Mutating a minibinder against an archaeal IS1 transposase

The target is an IS1 transposase from Archaea, possibly a single domain of it: MGIRKKKQKNVDGGDGNDDRQGDCWVYIAKKADTKLHLAHSTGKRVQATADKLMKTVRKRGKKPTEDEKATFTSDGNVQYTSAILENFDVETINYGQLVKEREGGRVVGKTRTIIFGEVDDVDIDTVYIERYNLTLRHGISRLVRKSLCFSKCKEMLDNHLDVYQCYNNLIRVNSALTIKTEKGEKNIVRTPCIAESITDHIWTWEELLMFKIVPTIN

The starting binder is: DMEEFEKLIDKEIEKIKENGTNNEDKLKELIKFLKSPEFKEMFKKFFDDDEDFISFISFILIELGL

Folding the sequences together gives this model.
């Protein structure tokens, strides 16, 4: 653990007053089956941040139809319902919220509450939405302090999430995506973008940096 | 120590800014630095996972205007 001496922990439940302090929240949309990081949005824990997330999902995702509906799941945050409806026709979506059931402090099950359409337990082509509060970690703060202004801190968070998205999708092998082969043969490792058939190989950092920053025109 | 690492980074940022004529040249110089043994040895002393590296990349890209 180099410059990052302490791992940041996001907590739920008791963090309601963080909204009033101007802390930054991260909203992330991921595909449940391929683990693809599809979109993120940062800002205060307000409706506008959720709306921006869903607008990005609309722009980047395949446009849903009544015959090929988009399926969303999330926690019970009330902001998502209106954010989805502002960006998608209700006839073209399925949306459910996942509420964990607890007995004696243990998770004993989970209940999917259907808000729109039909949502089953199979995560194929399902986009799930999550959020958490982000506080800059101790170890990185020295490099961030060279910026000294809030706009650069926001810019660093946004850039970090953009780089993390690409890393997650193109470089990092995800063990949940490994294709098991017959005994005696090597398993096939995959990244989310390989699982989506967006690329045919695992990218290197050099490939990513040259692609993302260097313009593709001339 | 950490101050030595920060001085290495500051020197490299200044060098890339002075020598780079466009974003592609700046990026090639950055990649060359990131592959160097000097950087790898010092980075490994203070950081141990990919999230730290992602945070560093994010910082350096902003500082270089990339």
């Amino acid at each position: 653990m180099g410059i990052r001496k302490k791992k940041q922990k996001n907590v739920d439940g008791g963090d309601g007053n963080d909204d009033r302090q101007g802390d930054c929240w991260v909203y992330i949309a991921k595909k449940a089956d391929t683990k693809l990081h599809l979109a993120h949005s940062t800002g205060k824990r307000v409706q506008a941040t959720a709306d921006k997330l869903m607008k990005t999902v609309r722009k980047r995702g395949k446009k849903p139809t009544e015959d090929e509906k988009a399926t969303f799941t999330s926690d019970g945050n009330v902001q998502y319902t209106s954010a989805i409806l502002e960006n998608f026709d209700v006839e073209t979506i399925n949306y459910g919220q996942l509420v964990k059931e607890r007995e004696g402090g243990r998770v004993v099950g989970k209940t999917r509450t259907i808000i729109f359409g039909e949502v089953d337990d199979v995560d194929i082509d399902t986009v799930y939405i999550e959020r958490y509060n982000l506080t800059l970690r101790h170890g990185i703060s020295r490099l961030v302090r060279k910026s000294l202004c809030f706009s650069k801190c926001k810019e660093m968070l946004d850039n970090h999430l953009d780089v993390y998205q690409c890393y997650n999708n193109l470089i990092r092998v995800n063990s949940a995506l490994t294709i098991k082969t017959e005994k005696g043969e090597k398993n096939i490792v995959r990244t989310p973008c390989i699982a989506e058939s967006i690329t045919d190989h695992i990218w290197t950092w050099e490939e990513l940096l040259m692609f993302k920053i260097v313009p593709t025109i001339n | 120590d950490m101050e030595e690492f920060e001085k290495l980074i500051d020197k490299e940022i200044e060098k890339i800014k002075e020598n780079g004529t466009n974003n592609e040249d700046k990026l090639k110089e950055l990649i060359k630095f990131l592959k160097s043994p000097e950087f790898k040895e010092m980075f490994k002393k203070f950081f141990d996972d990919d999230e730290d590296f992602i945070s560093f990349i994010s910082f350096i890209l902003i500082e270089l205007g990339l």

Every structure and binding effect here is a prediction, as none of these binders was made or tested.

1. The first mutant combines K35N and F53L. In the starting binder, our first reference, K35 forms a salt bridge with the target's E206, and F53 rests against its W205. Computed binding goes down. L53 still meets W205, now joined by the binder's I57, but N35 makes no lasting contact. Losing the charge pair or the aromatic ring could be responsible.

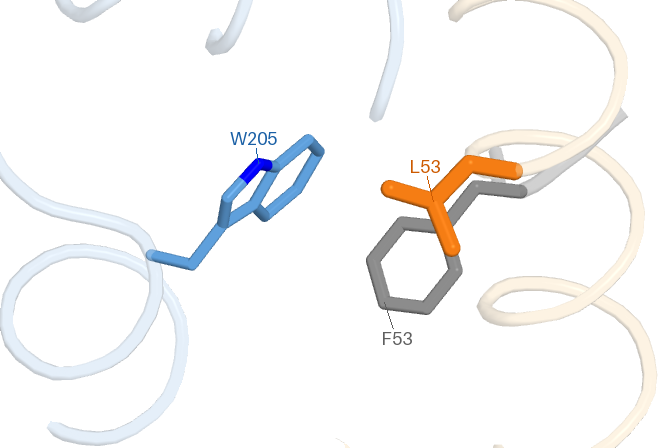
F53L beside the target's W205, with the old side chain in gray, the new one in orange and the target in blue. Throughout, dashed lines are the polar contacts of just the one model drawn; the text counts only contacts that most of the models share.

2. Next come E51Q and F59R. E51 pairs with the target's R4 and R137, while F59 leans on its M156. Together the mutations are predicted to be neutral. Q51 trades the salt bridges for a hydrogen bond to the target's H160 and contact with Y164, and R59 still reaches M156. Those bridges seem dispensable, unless gains and losses cancel.

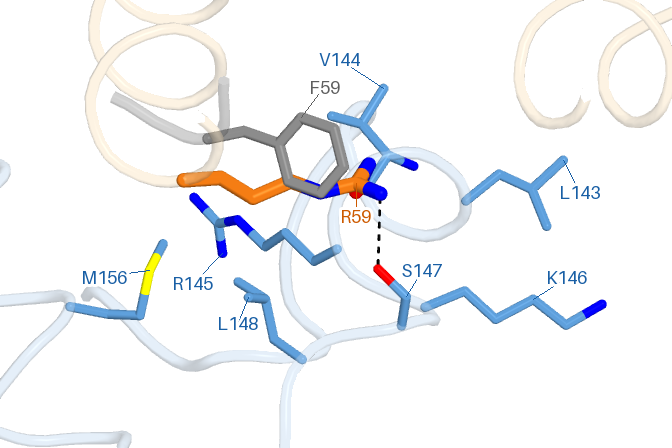
F59R with target residues L143 through L148 and M156.

3. I54V removes one carbon from a helix 4 side chain nestled among the target's H160, V163, Y164, Y167 and W205. This is predicted to boost binding, and the mutant becomes the reference. V54 keeps all those neighbors except H160, and the binder's I57 now reaches W205. The smaller side chain probably lets the helix sit more comfortably in this largely aromatic pocket.

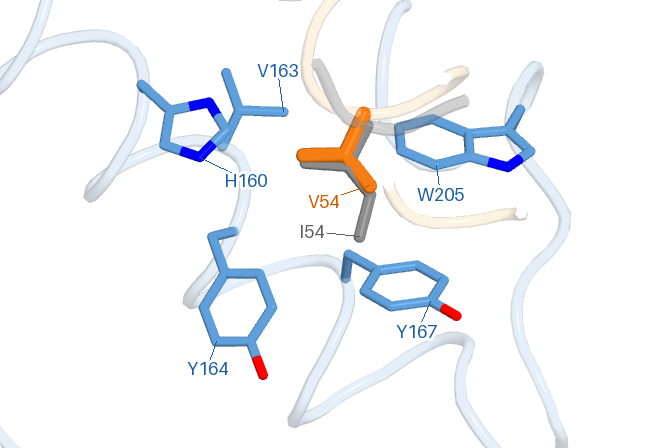
I54V among the target's H160, V163, Y164, Y167 and W205.

4. This mutant carries D48S, S55G and S58A. D48 is a loop residue without a regular partner, S55 touches the target's I140 and F150, and S58 lies against its H160, hydrogen bonding to the backbone. Computed binding goes up, so all three are carried forward. S48 remains free, G55 only grazes I140 and H160, and A58 contacts H160 and V163 while making a backbone hydrogen bond to N159. Small side chains without hydroxyls may suit this close approach, though the credit cannot be divided.

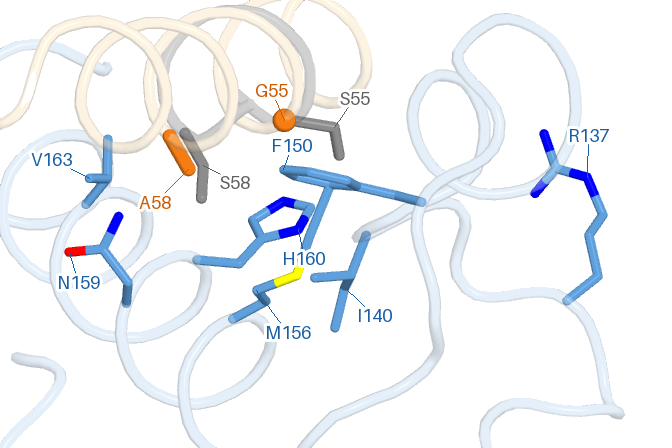
S58A and S55G near target residues including I140, F150, N159, H160 and V163.

5. F53W and I57V alter two residues that lie against the target's W205, with I57 also touching V163. The pair is expected to hurt badly. Both new side chains keep the same partners, so the contacts offer no explanation. Tryptophan may be too bulky here, or valine too short.

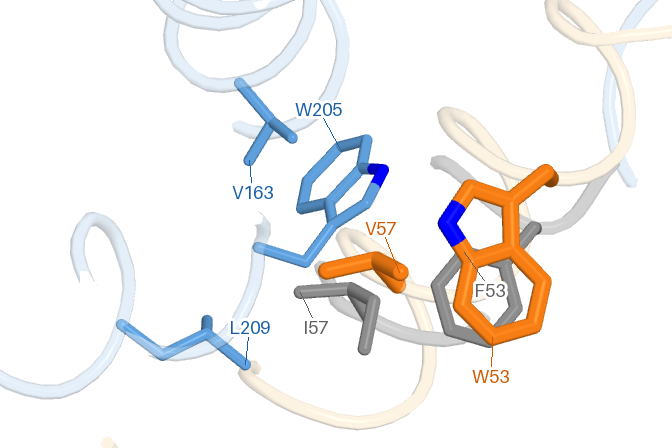
I57V and F53W with the target's V163, W205 and L209.

6. V54I restores isoleucine to the aromatic pocket, and G55H adds a ring where glycine skims the target's I140 and H160. The combination is predicted to diminish binding. Both new residues press on H160, and H55 also on I140, but the binder's I57 loses the target's W205 and its L61 loses L209. The extra bulk plausibly props the helix away, consistent with mutant 3.

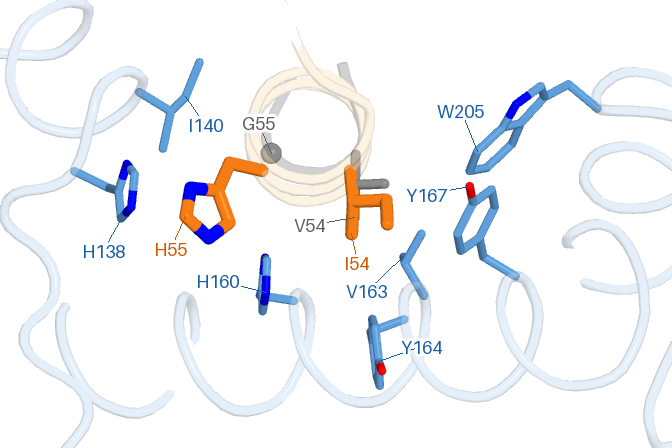
V54I and G55H among target residues including I140, H160, Y164 and W205.

7. F47W, D50E and F53W each enlarge a side chain. On the target, F47 touches L143, D50 hydrogen bonds to Y167, and F53 meets W205. Computed binding falls steeply. Each residue keeps its partner, but the binder shifts position, perhaps to accommodate the added volume. W53 is shared with mutant 5, making it a suspect, though it is never tried alone.

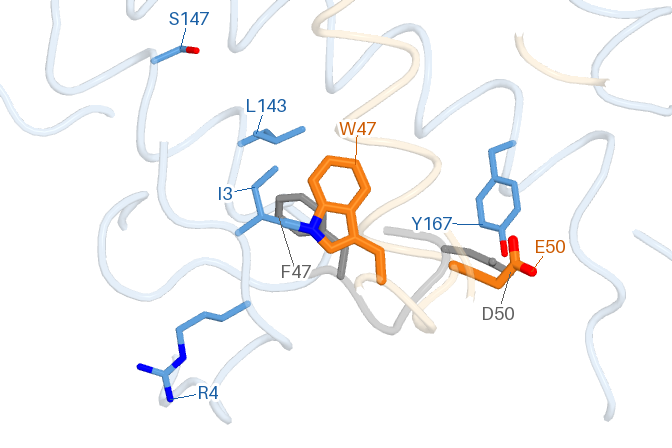
F47W and D50E with the target's I3, R4, L143, S147 and Y167.

8. Here the mutations are F56W, E63Q and L66F. F56 sits against the target's L143, E63 has no consistent contact, and the terminal L66 brushes the target's I213. The set is predicted to be deleterious. The binder moves, with W56 now against the target's H138, G139 and R142, Q63 just reaching L143, and F66 resting on I213. Its E6 and D10 gain salt bridges to R142, but I57 leaves V163. The larger ring at 56 may be displacing helix 4.

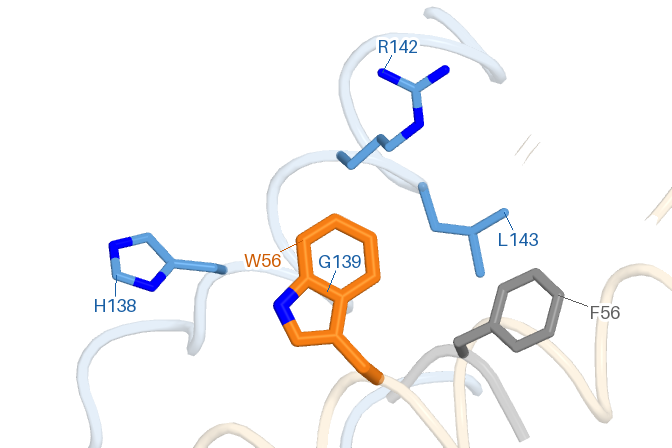
F56W with the target's H138, G139, R142 and L143.

9. F56W now comes with K35I and D52E. In the reference, F56 contacts the target's L143, K35 pairs with E206, and D52 lightly touches R142. The mutant is predicted to be very harmful. The binder shifts again, putting W56 against H138 and G139, with E52 grazing H138. I35 touches E206 but cannot pair with its charge, and the binder's D50 loses its hydrogen bond to Y167. These polar losses may compound a poor fit of tryptophan, despite a new salt bridge from D10 to the target's R142.

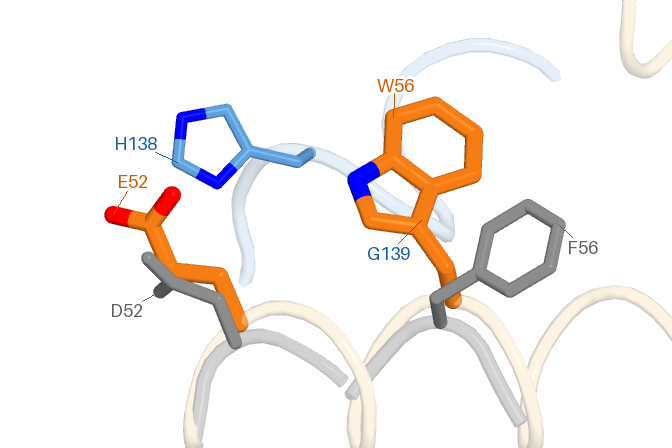
D52E and F56W near the target's H138 and G139, with the old binder laid onto the new pose.

10. D49N neutralizes a loop residue at the fringe of the target's R137, and I57L reshapes the side chain against its V163 and W205. Computed binding drops. N49 has no stable partner, while L57 keeps both neighbors and adds L209. The binder repositions, bringing its E6 to the target's R142, L143 and K146. Leucine's different branching may force that move, and the extra contacts evidently do not compensate.

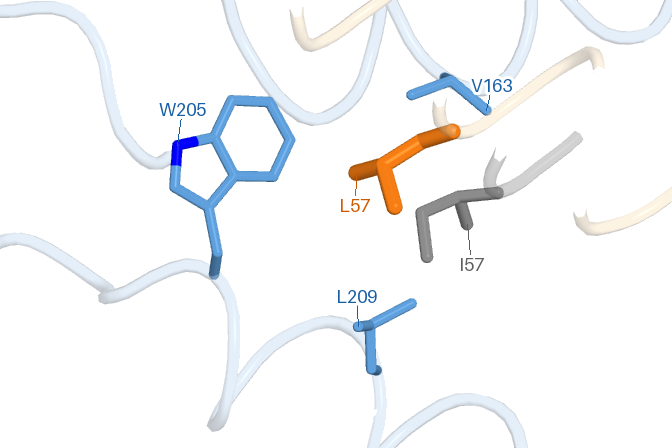
I57L with the target's V163, W205 and L209.

11. I57K changes the same contact with V163 and W205, alongside E63G at a position with no regular target partner. This is expected to hurt severely. The binder cannot be placed with confidence, so there are no new contacts to interpret. Burying a charge against hydrophobic residues is a likely cost, and glycine may also weaken the helix.

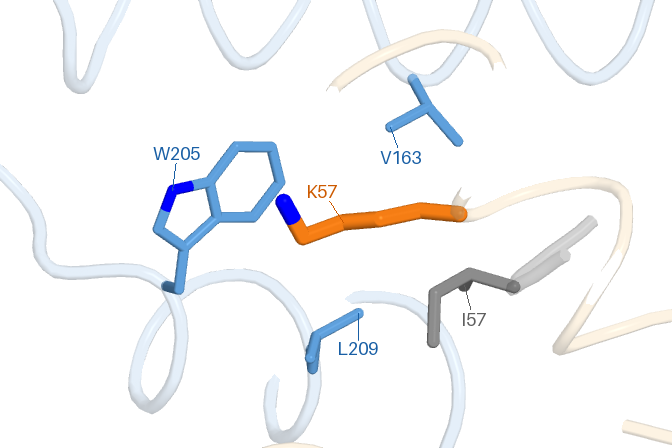
I57K with the target's V163, W205 and L209.

12. I57Q is accompanied by M2F and E6L, at two helix 1 positions that make no sustained target contact in the reference. Computed binding goes far down, again without a reliable placement. Glutamine is uncharged but still polar, so the patch at the target's V163 and W205 probably needs a hydrophobic partner, although the other mutations may contribute.

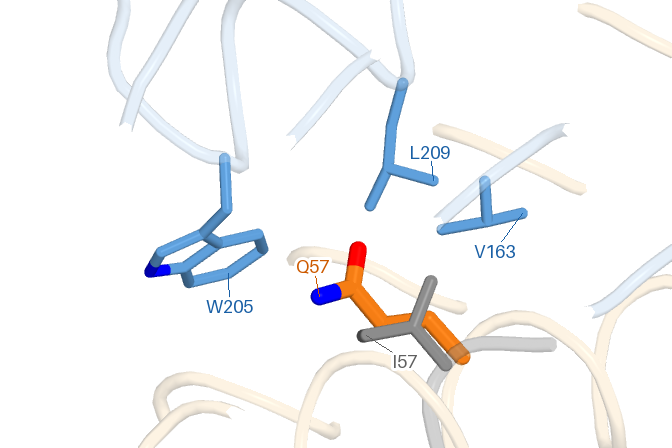
I57Q with the target's V163, W205 and L209.

13. D10E in helix 1 and N23K in helix 2 replace residues that do not consistently reach the target. The pair is predicted to be beneficial and enters the reference. E10 forms a salt bridge with the target's K146, while K23 only brushes I213. More of helix 1 engages too, with M2 on the target's G139 and E6 on R142 and L143. Glutamate's extra reach may help anchor this helix to the basic patch, though K23 could also matter.

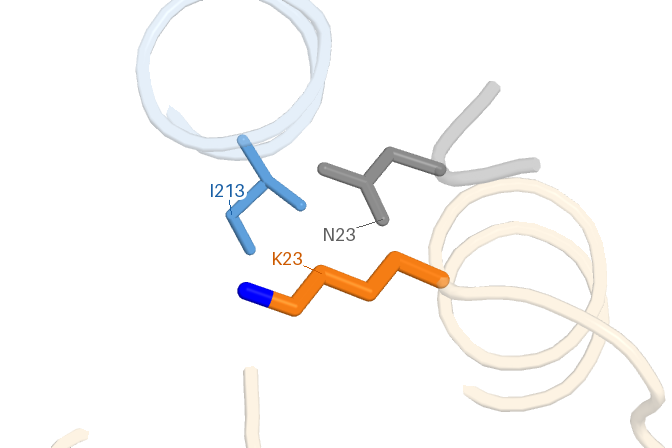
N23K near the target's I213.

14. M2I, I9L and L66Y change residues that touch the target's G139, L143 and I213, respectively. The prediction is for greatly diminished binding. L9 keeps L143, but I2 merely grazes R142, and Y66 leaves I213 for a glancing contact with N159. The binder's L27 also loses the target's L209 and M210, and its F47 loses R137. Loosened packing at several edges is a plausible cause.

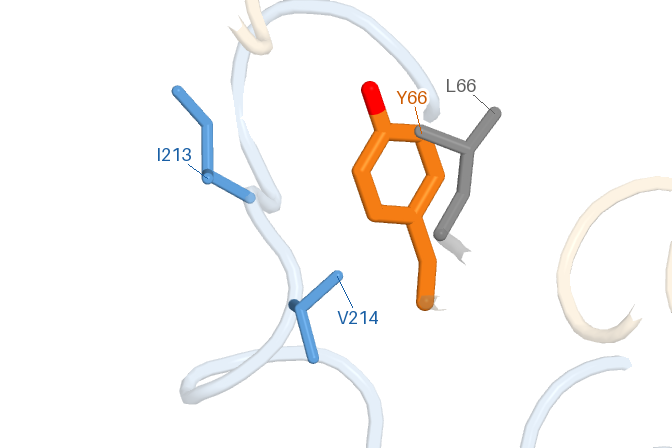
L66Y with the target's I213 and V214.

15. D25E lengthens a helix 2 side chain that has no lasting contact with the target. It is predicted to be harmless, and the reference stays. E25 finds no partner either, as one would expect for a charge-preserving swap outside the interface. The binder's F56 loses touch with the target's I140 at no apparent cost.

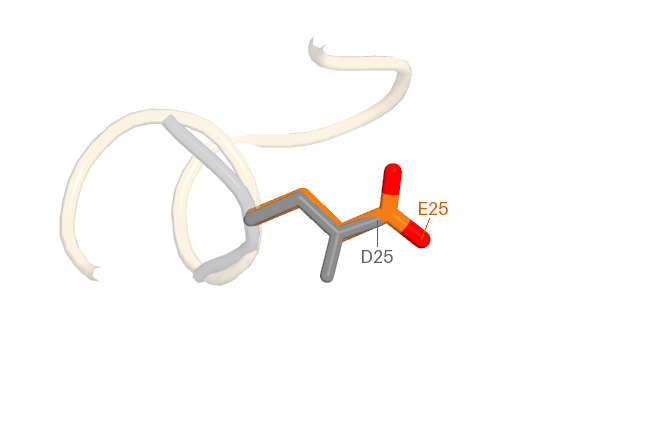
D25E, with no target residue close enough to be drawn.

16. G20S changes a loop glycine with no target partner, and F53L revisits the ring against the target's W205. Computed binding declines. S20 stays unengaged and L53 retains W205, but the binder's M2 loses the target's G139, and its L27 loses L209 and M210. Together with mutants 1, 5 and 7, this suggests that phenylalanine fits position 53 better than leucine or tryptophan, although the loop may also miss its glycine.

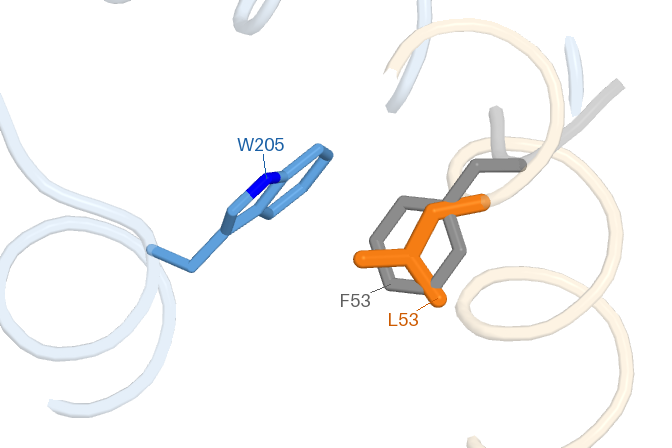
F53L against the target's W205.

17. E24F, I31Y and I62H introduce three rings. On the target, E24 touches V214, I31 covers E206, L209 and M210, and I62 sits among C149, E155, M156 and N159. The mutant is predicted to be strongly deleterious. F24 finds M210 and I213, but Y31 keeps only E206, and H62 loses C149 while hydrogen bonding to N159. The salt bridge from the binder's K35 to E206 also disappears. The isoleucines probably fit these surfaces better than larger, more polar rings do.

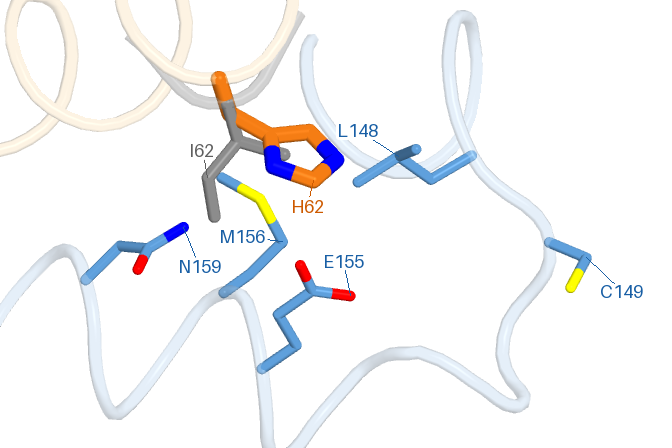
I62H with the target's L148, C149, E155, M156 and N159.

18. K35R alters the partner of the target's E206, and A58V enlarges a residue tucked against its N159, H160 and V163. Computed binding drops sharply. R35 preserves the salt bridge, whereas V58 keeps its neighbors but loses the backbone hydrogen bond to N159. The binder's F56 and I57 also lose the target's I140 and V163, respectively. Valine may be wedging helix 4 away, though arginine is not ruled out.

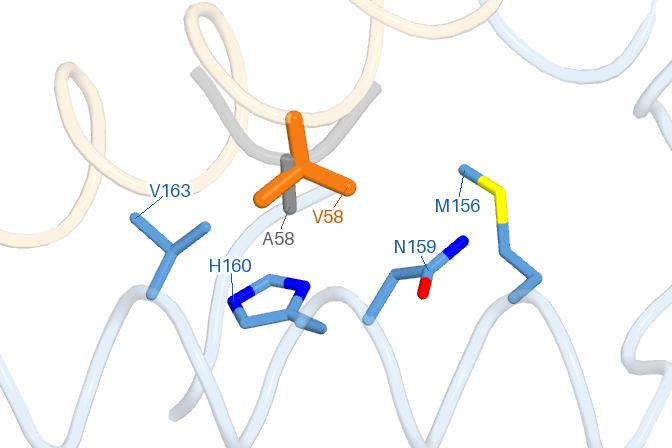
A58V with the target's M156, N159, H160 and V163.

The best design is mutant 13, which carries D10E, N23K, D48S, I54V, S55G and S58A. Its interface is modelled with confidence, and its predicted binding is far better than the starting binder's.

Its sequence is: DMEEFEKLIEKEIEKIKENGTNKEDKLKELIKFLKSPEFKEMFKKFFSDDEDFVGFIAFILIELGL

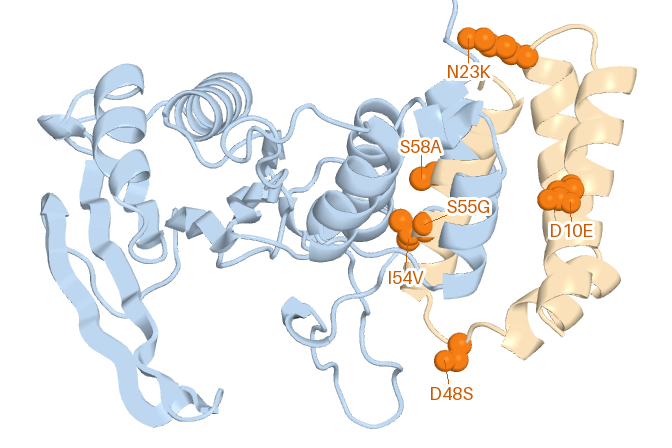
The final complex, with the target in pale blue, the binder in pale orange and side chains that differ from the start as orange spheres.

The predictions favor a binder whose helix 4 lies close against the target's V163, Y164, Y167 and W205. That means valine at 54, the only gain traced to a single mutation, with phenylalanine at 53, isoleucine at 57 and very small residues at 55 and 58. Aliphatic L27, I31 and L66 cover the target's L209, M210 and I213, and I62 meets its M156. Around this core, the favored design pairs E6 and E10 with the target's R142 and K146, K35 with E206, and D52 with R137, while D50 hydrogen bonds to Y167.

The predictions argue against polar residues at 57, tryptophan at 53 or 56, and added bulk at 54, 55 or 58, though most of that evidence comes from combined mutations. A close fit appears to matter more to this target than larger side chains or additional contacts.